Nanobody substitutions against a mycobacterial cupin

The target is a cupin domain-containing protein from Mycobacteriaceae.

Target sequence: MLLAGPASATPGTGVQVETLSKNTVNGVDYIVTQITVAPGGGTGWHYHPGEVFGFIKEGTMTHYGPNCLVDDVFATGVPVKEGVGPGFVHNGRNEGSTPLVMEVVYINPVGTPLSVEVPEPENCTIP

Starting nanobody, numbered sequentially like the target: EVQLVESGGGLVQAGGSLRLSCVASGIIWTIIGYAWYRQPPGNERDWVATIAPDYSYSADSVKGRFTVSRDNAKNTLYLQMNSLEPEDTATYYCWDPYNSIWGQGTLVTVSS

Computed backbone of the complex, before any changes:
Amino acid sequence: MLLAGPASATPGTGVQVETLSKNTVNGVDYIVTQITVAPGGGTGWHYHPGEVFGFIKEGTMTHYGPNCLVDDVFATGVPVKEGVGPGFVHNGRNEGSTPLVMEVVYINPVGTPLSVEVPEPENCTIP
Amino acid sequence: EVQLVESGGGLVQAGGSLRLSCVASGIIWTIIGYAWYRQPPGNERDWVATIAPDYSYSADSVKGRFTVSRDNAKNTLYLQMNSLEPEDTATYYCWDPYNSIWGQGTLVTVSS
């Protein structure tokens, strides 16, 4: 069932998510998570209905855009800003040999999912 | 309205110090991280340092020389630059990921 329903963090392969804080102000959720991605793992293909910012705490994230090409590589300390909406499908992968640890801030209208999982783009072999 | 204003740039001799300031805005200032970038003349914009809610980090090229900090009461981000070298010459920008905006930049020129 892919119809609208409760949202969750973007599960992937080798991913663990810890919610560090959540605050709601004027109908907007401000959620801080820590996401750990094992070597060879990834977030899976998804988009965000709300604003998402990431900060690479350890390791390196290889970022794939909707055309199934790497559009950026984020090293430790580098901030990440994701696009908003279904036109900004992406997949964040750990192609290194050590854990990738990110601190992710979601700014999301209450009642909307933090991310929406989608199938792989056509002609794409990146899981 | 909402904007980022960098200041503190100028001409300085190699080995000297400068402190850059960026007045940042945002409703939830303390949970949103901010970053400093620099653009050397004729080159691409490079990441310098990030201050996140519970940690900070600097690029290897400036580690030990540059320190990022924040004053939450003033919504101000600082970049303390010590032991400046000519290769630190650049326009320095702060970046607000919440509003997806850059400041106008402040020029730092390091002469030998």

Every structure and binding outcome here is a computational prediction, not a measurement.

1. According to the prediction, T50→V makes the binder worse at holding the target. In CDR2, T50 packs against target F55 and hydrogen-bonds to the backbone of target G77. Valine has a similar shape but no hydroxyl, and the mutant finds no reliable pose, suggesting that the hydrogen bond matters.

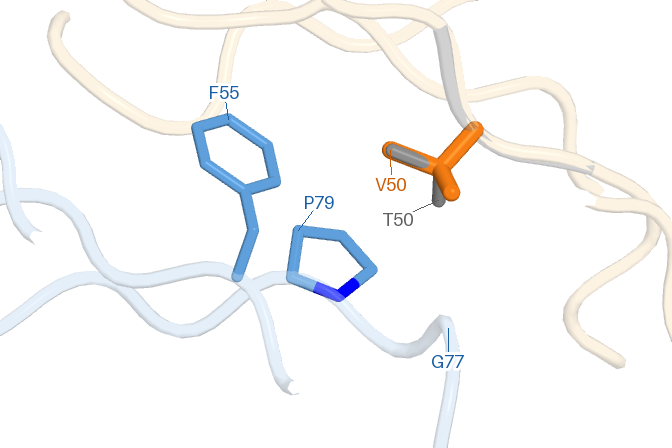
T50→V overlaid on the incumbent's pose near target F55, G77 and P79, with the old side chain gray, the new one orange and target residues blue. Throughout, dashed lines are the polar contacts of just the one model drawn; the text counts only contacts that most of the models share.

2. Applied to the incumbent, P97→S is predicted to disfavor binding. P97, in CDR3, rests against target F53, whereas the serine mutant cannot be placed with confidence. Serine probably sacrifices both a nonpolar surface and proline's restraint on the loop.

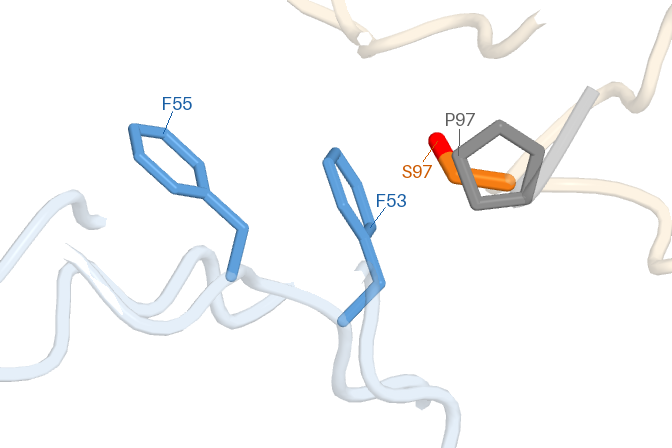
P97→S beside target F53 and F55.

3. When W95→I is applied, contact with the target should weaken. W95, in CDR3, lies against target P79, a favorable pairing of aromatic and proline rings. Isoleucine yields no dependable pose, so hydrophobicity alone seems insufficient to replace the broad indole face.

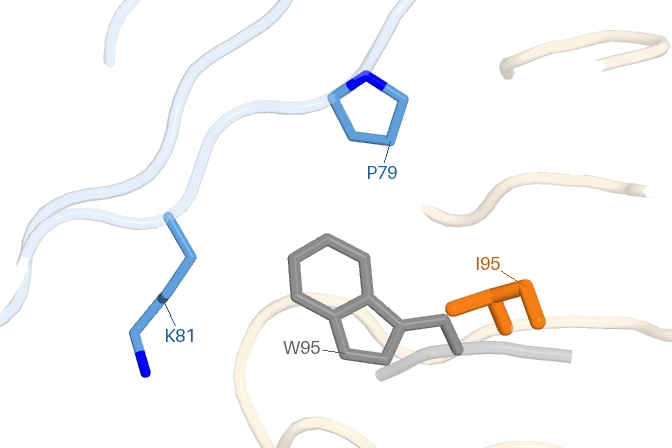
W95→I beside target P79 and K81.

4. With P97→Y, predicted binding gets worse. Tyrosine could in principle stack on target F53, which the proline touches, but no convincing complex emerges. Since a small and a large replacement both lose ground, proline's particular shape may be what counts.

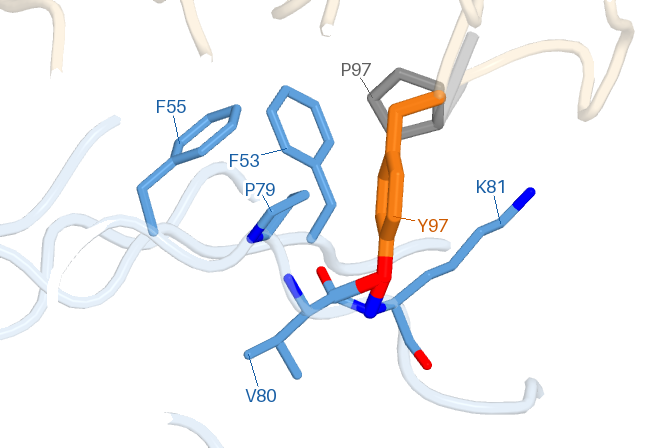
P97→Y near target F53, F55, P79 and K81.

5. The prediction is that T50→A loosens the binder's hold. Alanine cannot reproduce the side-chain hydrogen bond to target G77 and offers less surface to target F55. Its pose is uncertain, as with valine, again pointing to the hydroxyl.

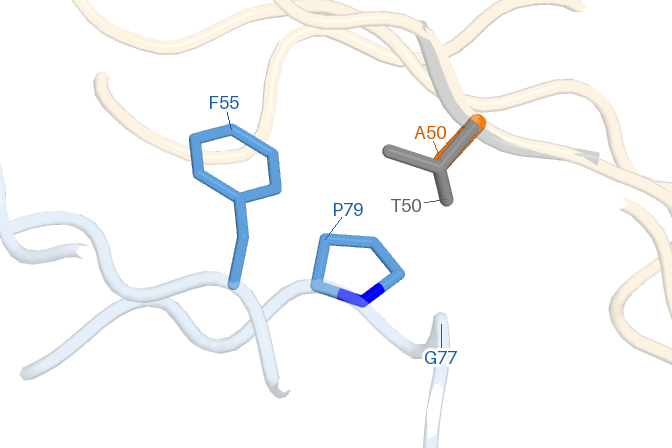
T50→A overlaid on the incumbent's pose near target F55, G77 and P79.

6. Y98→W is computed to be roughly binding-neutral. Both aromatics at this CDR3 position pack against target F53 and I107. Binder P53 also reaches target V32, and binder D54 forms a backbone hydrogen bond with target E103, but these additions bring no clear advantage. The incumbent stays.

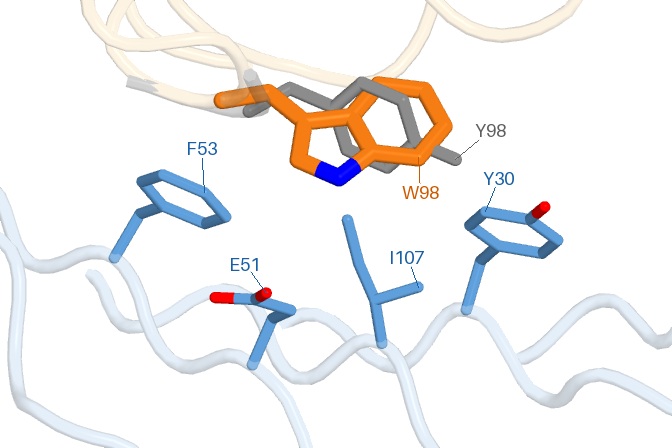
Y98→W near target Y30, F53 and I107.

7. Once T50→F is applied, the interaction is expected to weaken. A bulky ring replaces the threonine that meets target F55 and G77, and the pose is again unresolved. Crowding may contribute, but the missing hydroxyl is common to all three replacements.

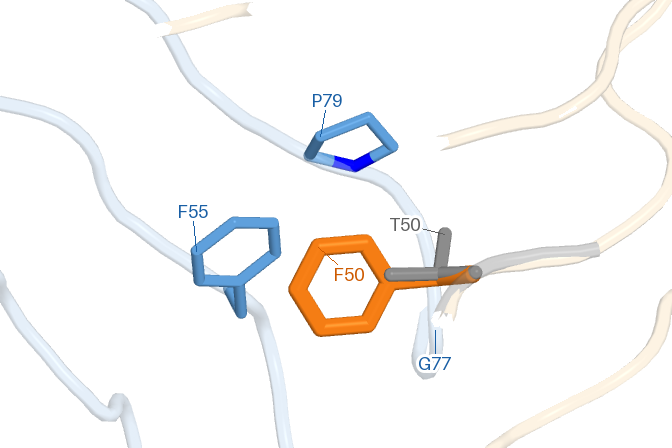
T50→F overlaid on the incumbent's pose near target F55, G77 and P79.

8. As for A35→L, modelled binding declines. The methyl group of A35, in CDR1, touches target P79. Leucine is also nonpolar but gives no trustworthy pose, perhaps because there is too little room for it.

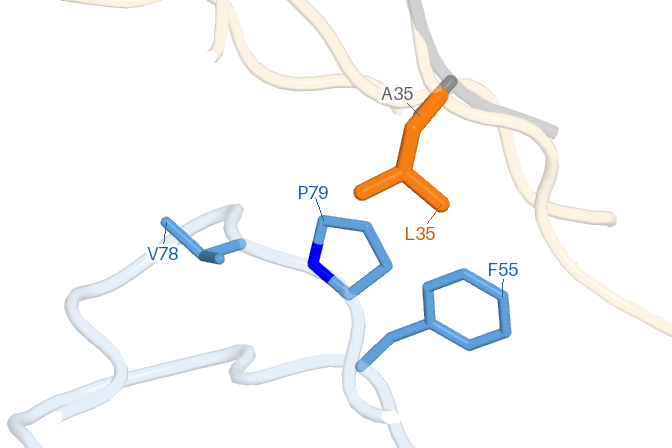
A35→L overlaid on the incumbent's pose near target F55, V78 and P79.

9. According to the prediction, A35→R also leaves the binder worse at holding the target. A long, charged side chain replaces the small contact with target P79, and no settled pose results. Leucine and arginine differ in chemistry, so size is their likely shared problem.

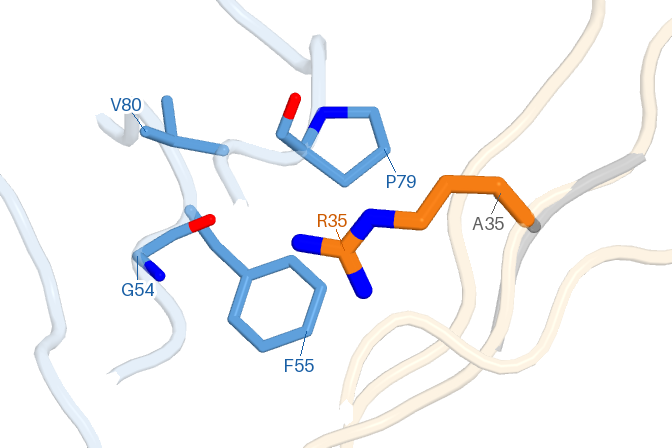
A35→R overlaid on the incumbent's pose near target G54, F55, P79 and V80.

10. Applied to the incumbent, G33→D is predicted to be about neutral. G33, in CDR1, only grazes target F55, while aspartate packs against it. Binder I32 gains target F53, binder Y57 gains target F55 and K57, and binder D54 no longer sits near the like-charged target E103. However, binder T50 loses its packing on target F55, and binder Y55 its hydrogen bond to that residue's backbone. The changes appear to cancel, and the substitution is not kept.

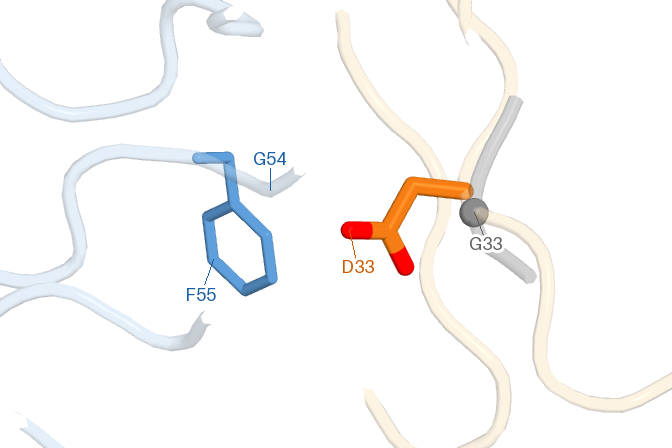
G33→D beside target G54 and F55.

11. When Y98→P is applied, contact with the target should strengthen. Proline retains the packing on target F53 and I107, while binder I32 picks up target F53 and framework W47 picks up target P79. Binder I28 leaves target Y30, binder A35 leaves target P79, and binder Y55 loses its hydrogen bond to the target F55 backbone. This exchange does not clearly explain the gain, though a second consecutive proline may stiffen CDR3 usefully. The mutant becomes the incumbent.

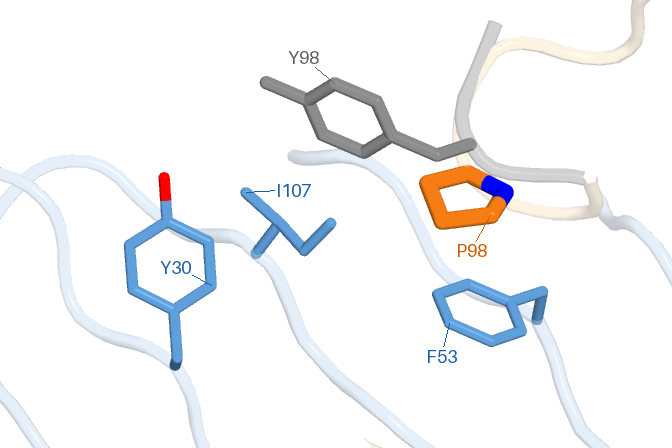
Y98→P near target Y30, F53 and I107.

12. With G33→R, predicted binding gets much worse. The glycine's faint contact with target F55 gives way to a complex with no credible pose. Aspartate was tolerated in the earlier background, so the trouble may be arginine's long, positively charged side chain against a largely nonpolar patch.

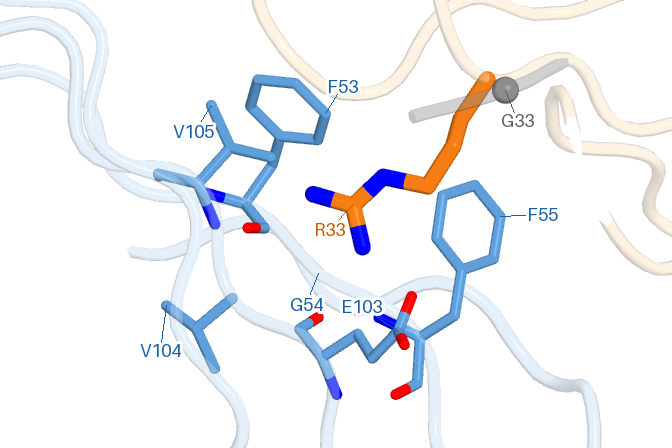
G33→R overlaid on the incumbent's pose near target F53, F55, E103 and V105.

13. By the prediction, Y57→F leaves the binder's hold about the same. In CDR2, Y57 packs against target K57, T76 and G77 and hydrogen-bonds to the target K57 backbone. Phenylalanine keeps the packing without that bond, suggesting that the ring does most of the work. The incumbent retains tyrosine.

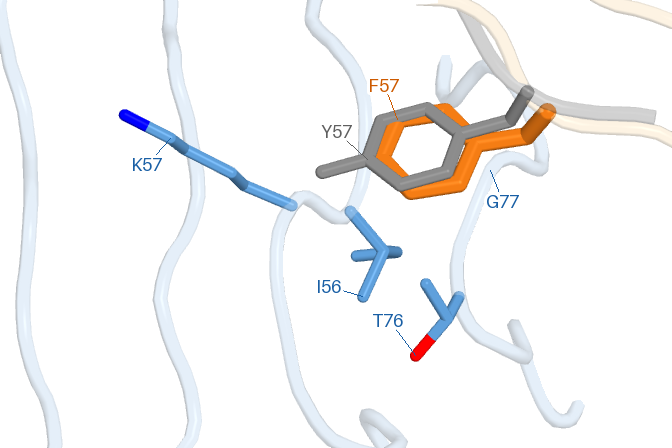
Y57→F beside target I56, K57, T76 and G77.

14. G33→F is computed to favor binding. Where glycine hardly reaches target F55, phenylalanine contacts target F53, G54, F55 and P79. Binder Y57 also takes up packing on target F55 as binder T50 relinquishes it. The flat, nonpolar ring plausibly fills a vacancy that neither charged replacement suits. This mutant, carrying Y98→P + G33→F, becomes the incumbent.

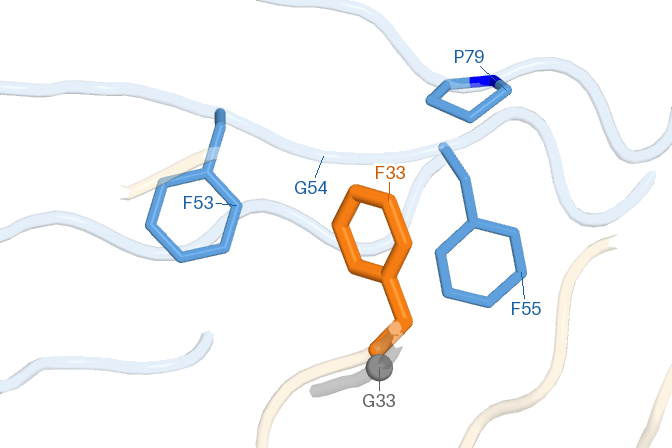
G33→F among target F53, G54, F55 and P79.

15. When Y55→K is applied, the interaction is expected to strengthen greatly. Binder Y55, in CDR2, packs against target K57, whereas the lysine makes no persistent target contact. Binder Y57 also loses its hydrogen bond to the target K57 backbone. These losses do not explain the improvement. Longer-range attraction to target E103 is conceivable, but no salt bridge is seen. The substitution joins the incumbent.

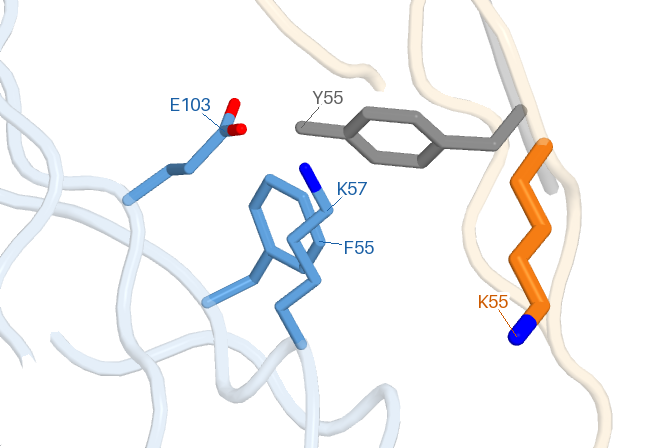
Y55→K near target F55, K57 and E103.

16. In the case of A52→F, modelled binding falls sharply. A52, in CDR2, sits against target F55, and the mutant has no reliable pose. Binder F33 and Y57 already contact that target residue, so another ring probably overcrowds the site.

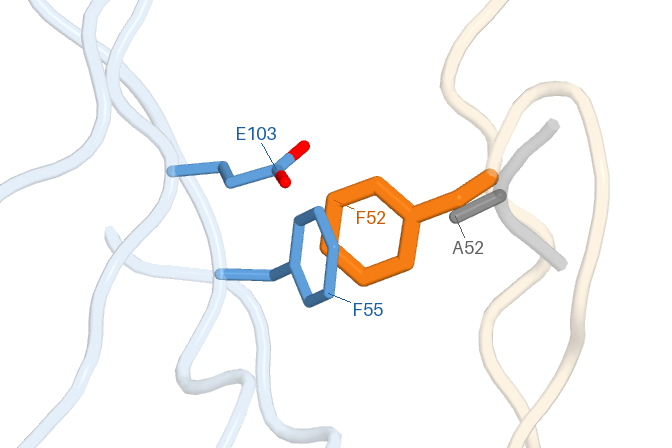
A52→F overlaid on the incumbent's pose near target F55 and E103.

17. According to the prediction, P97→V weakens the binder's hold. Valine keeps contact with target F53 and adds target P79, and binder P98 gains a backbone hydrogen bond with target K81. But binder W47 loses target P79, and binder S100 loses its hydrogen bond to target K81. Nonpolar contact alone seems unable to replace proline, which may set the shape of CDR3.

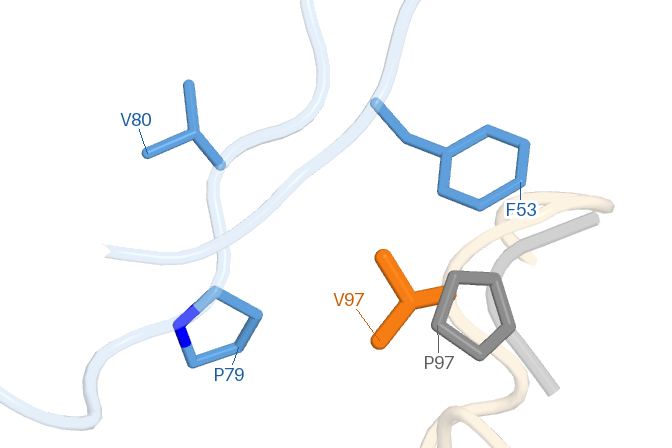
P97→V beside target F53, P79 and V80.

18. Applied to the incumbent, Y34→P is predicted to disfavor binding. Neither residue at this CDR1 position touches the target consistently, so the effect is probably indirect, through the backbone. Binder F33, Y37 and W47 all lose target P79. New contacts of binder F33 with target V105 and binder A35 with target P79, plus a backbone hydrogen bond between binder P98 and target K81, apparently fail to compensate.

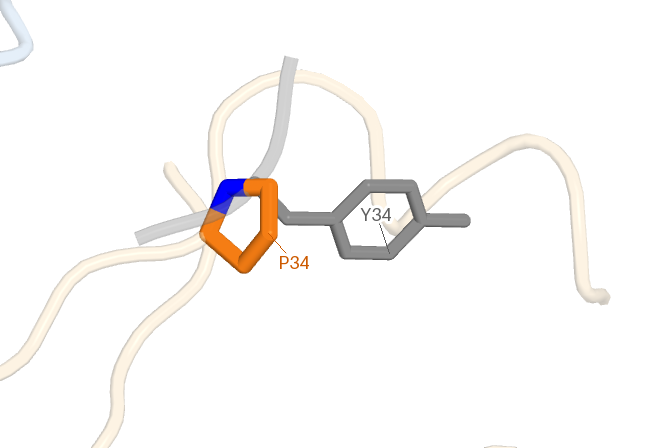
Y34→P, with no target residue close enough to be drawn.

The best design carries G33→F + Y55→K + Y98→P. It has a confidently modelled interface and is predicted to bind far better than the starting nanobody.

Final sequence: EVQLVESGGGLVQAGGSLRLSCVASGIIWTIIFYAWYRQPPGNERDWVATIAPDKSYSADSVKGRFTVSRDNAKNTLYLQMNSLEPEDTATYYCWDPPNSIWGQGTLVTVSS

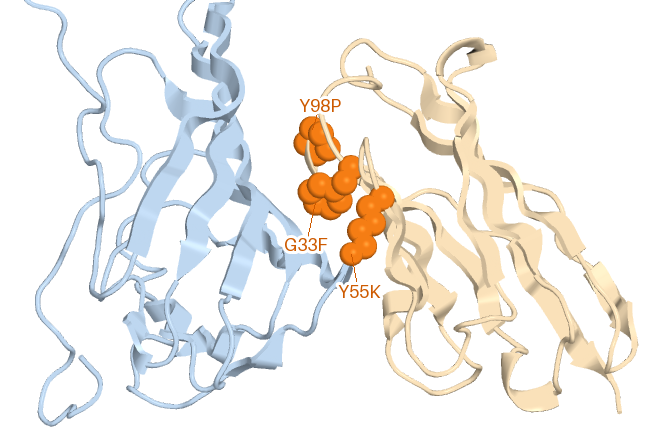
The final complex, with the target pale blue, the binder pale orange and the side chains that differ from the start as orange spheres.

The predictions favor a binder that covers the nonpolar strand surface around target F53, F55 and P79. An aromatic ring at binder position 33 spans all three. Binder W95, Y37 and W47 add rings around target P79, while binder I32 and the prolines at 97 and 98 cover target F53. Binder position 57 packs against target F55, K57, T76 and G77, and either tyrosine or phenylalanine appears to serve there.

Among polar features, the predictions favor keeping the hydroxyl of binder T50 for the target G77 backbone, and the final model also retains the hydrogen bond from binder S100 to target K81. Lysine is preferred to tyrosine at binder position 55, although no direct contact accounts for this. The changes to avoid, on the same computed evidence, are bulky side chains in place of binder A35 or A52, arginine at 33, proline at 34, and replacement of binder T50, W95 or P97.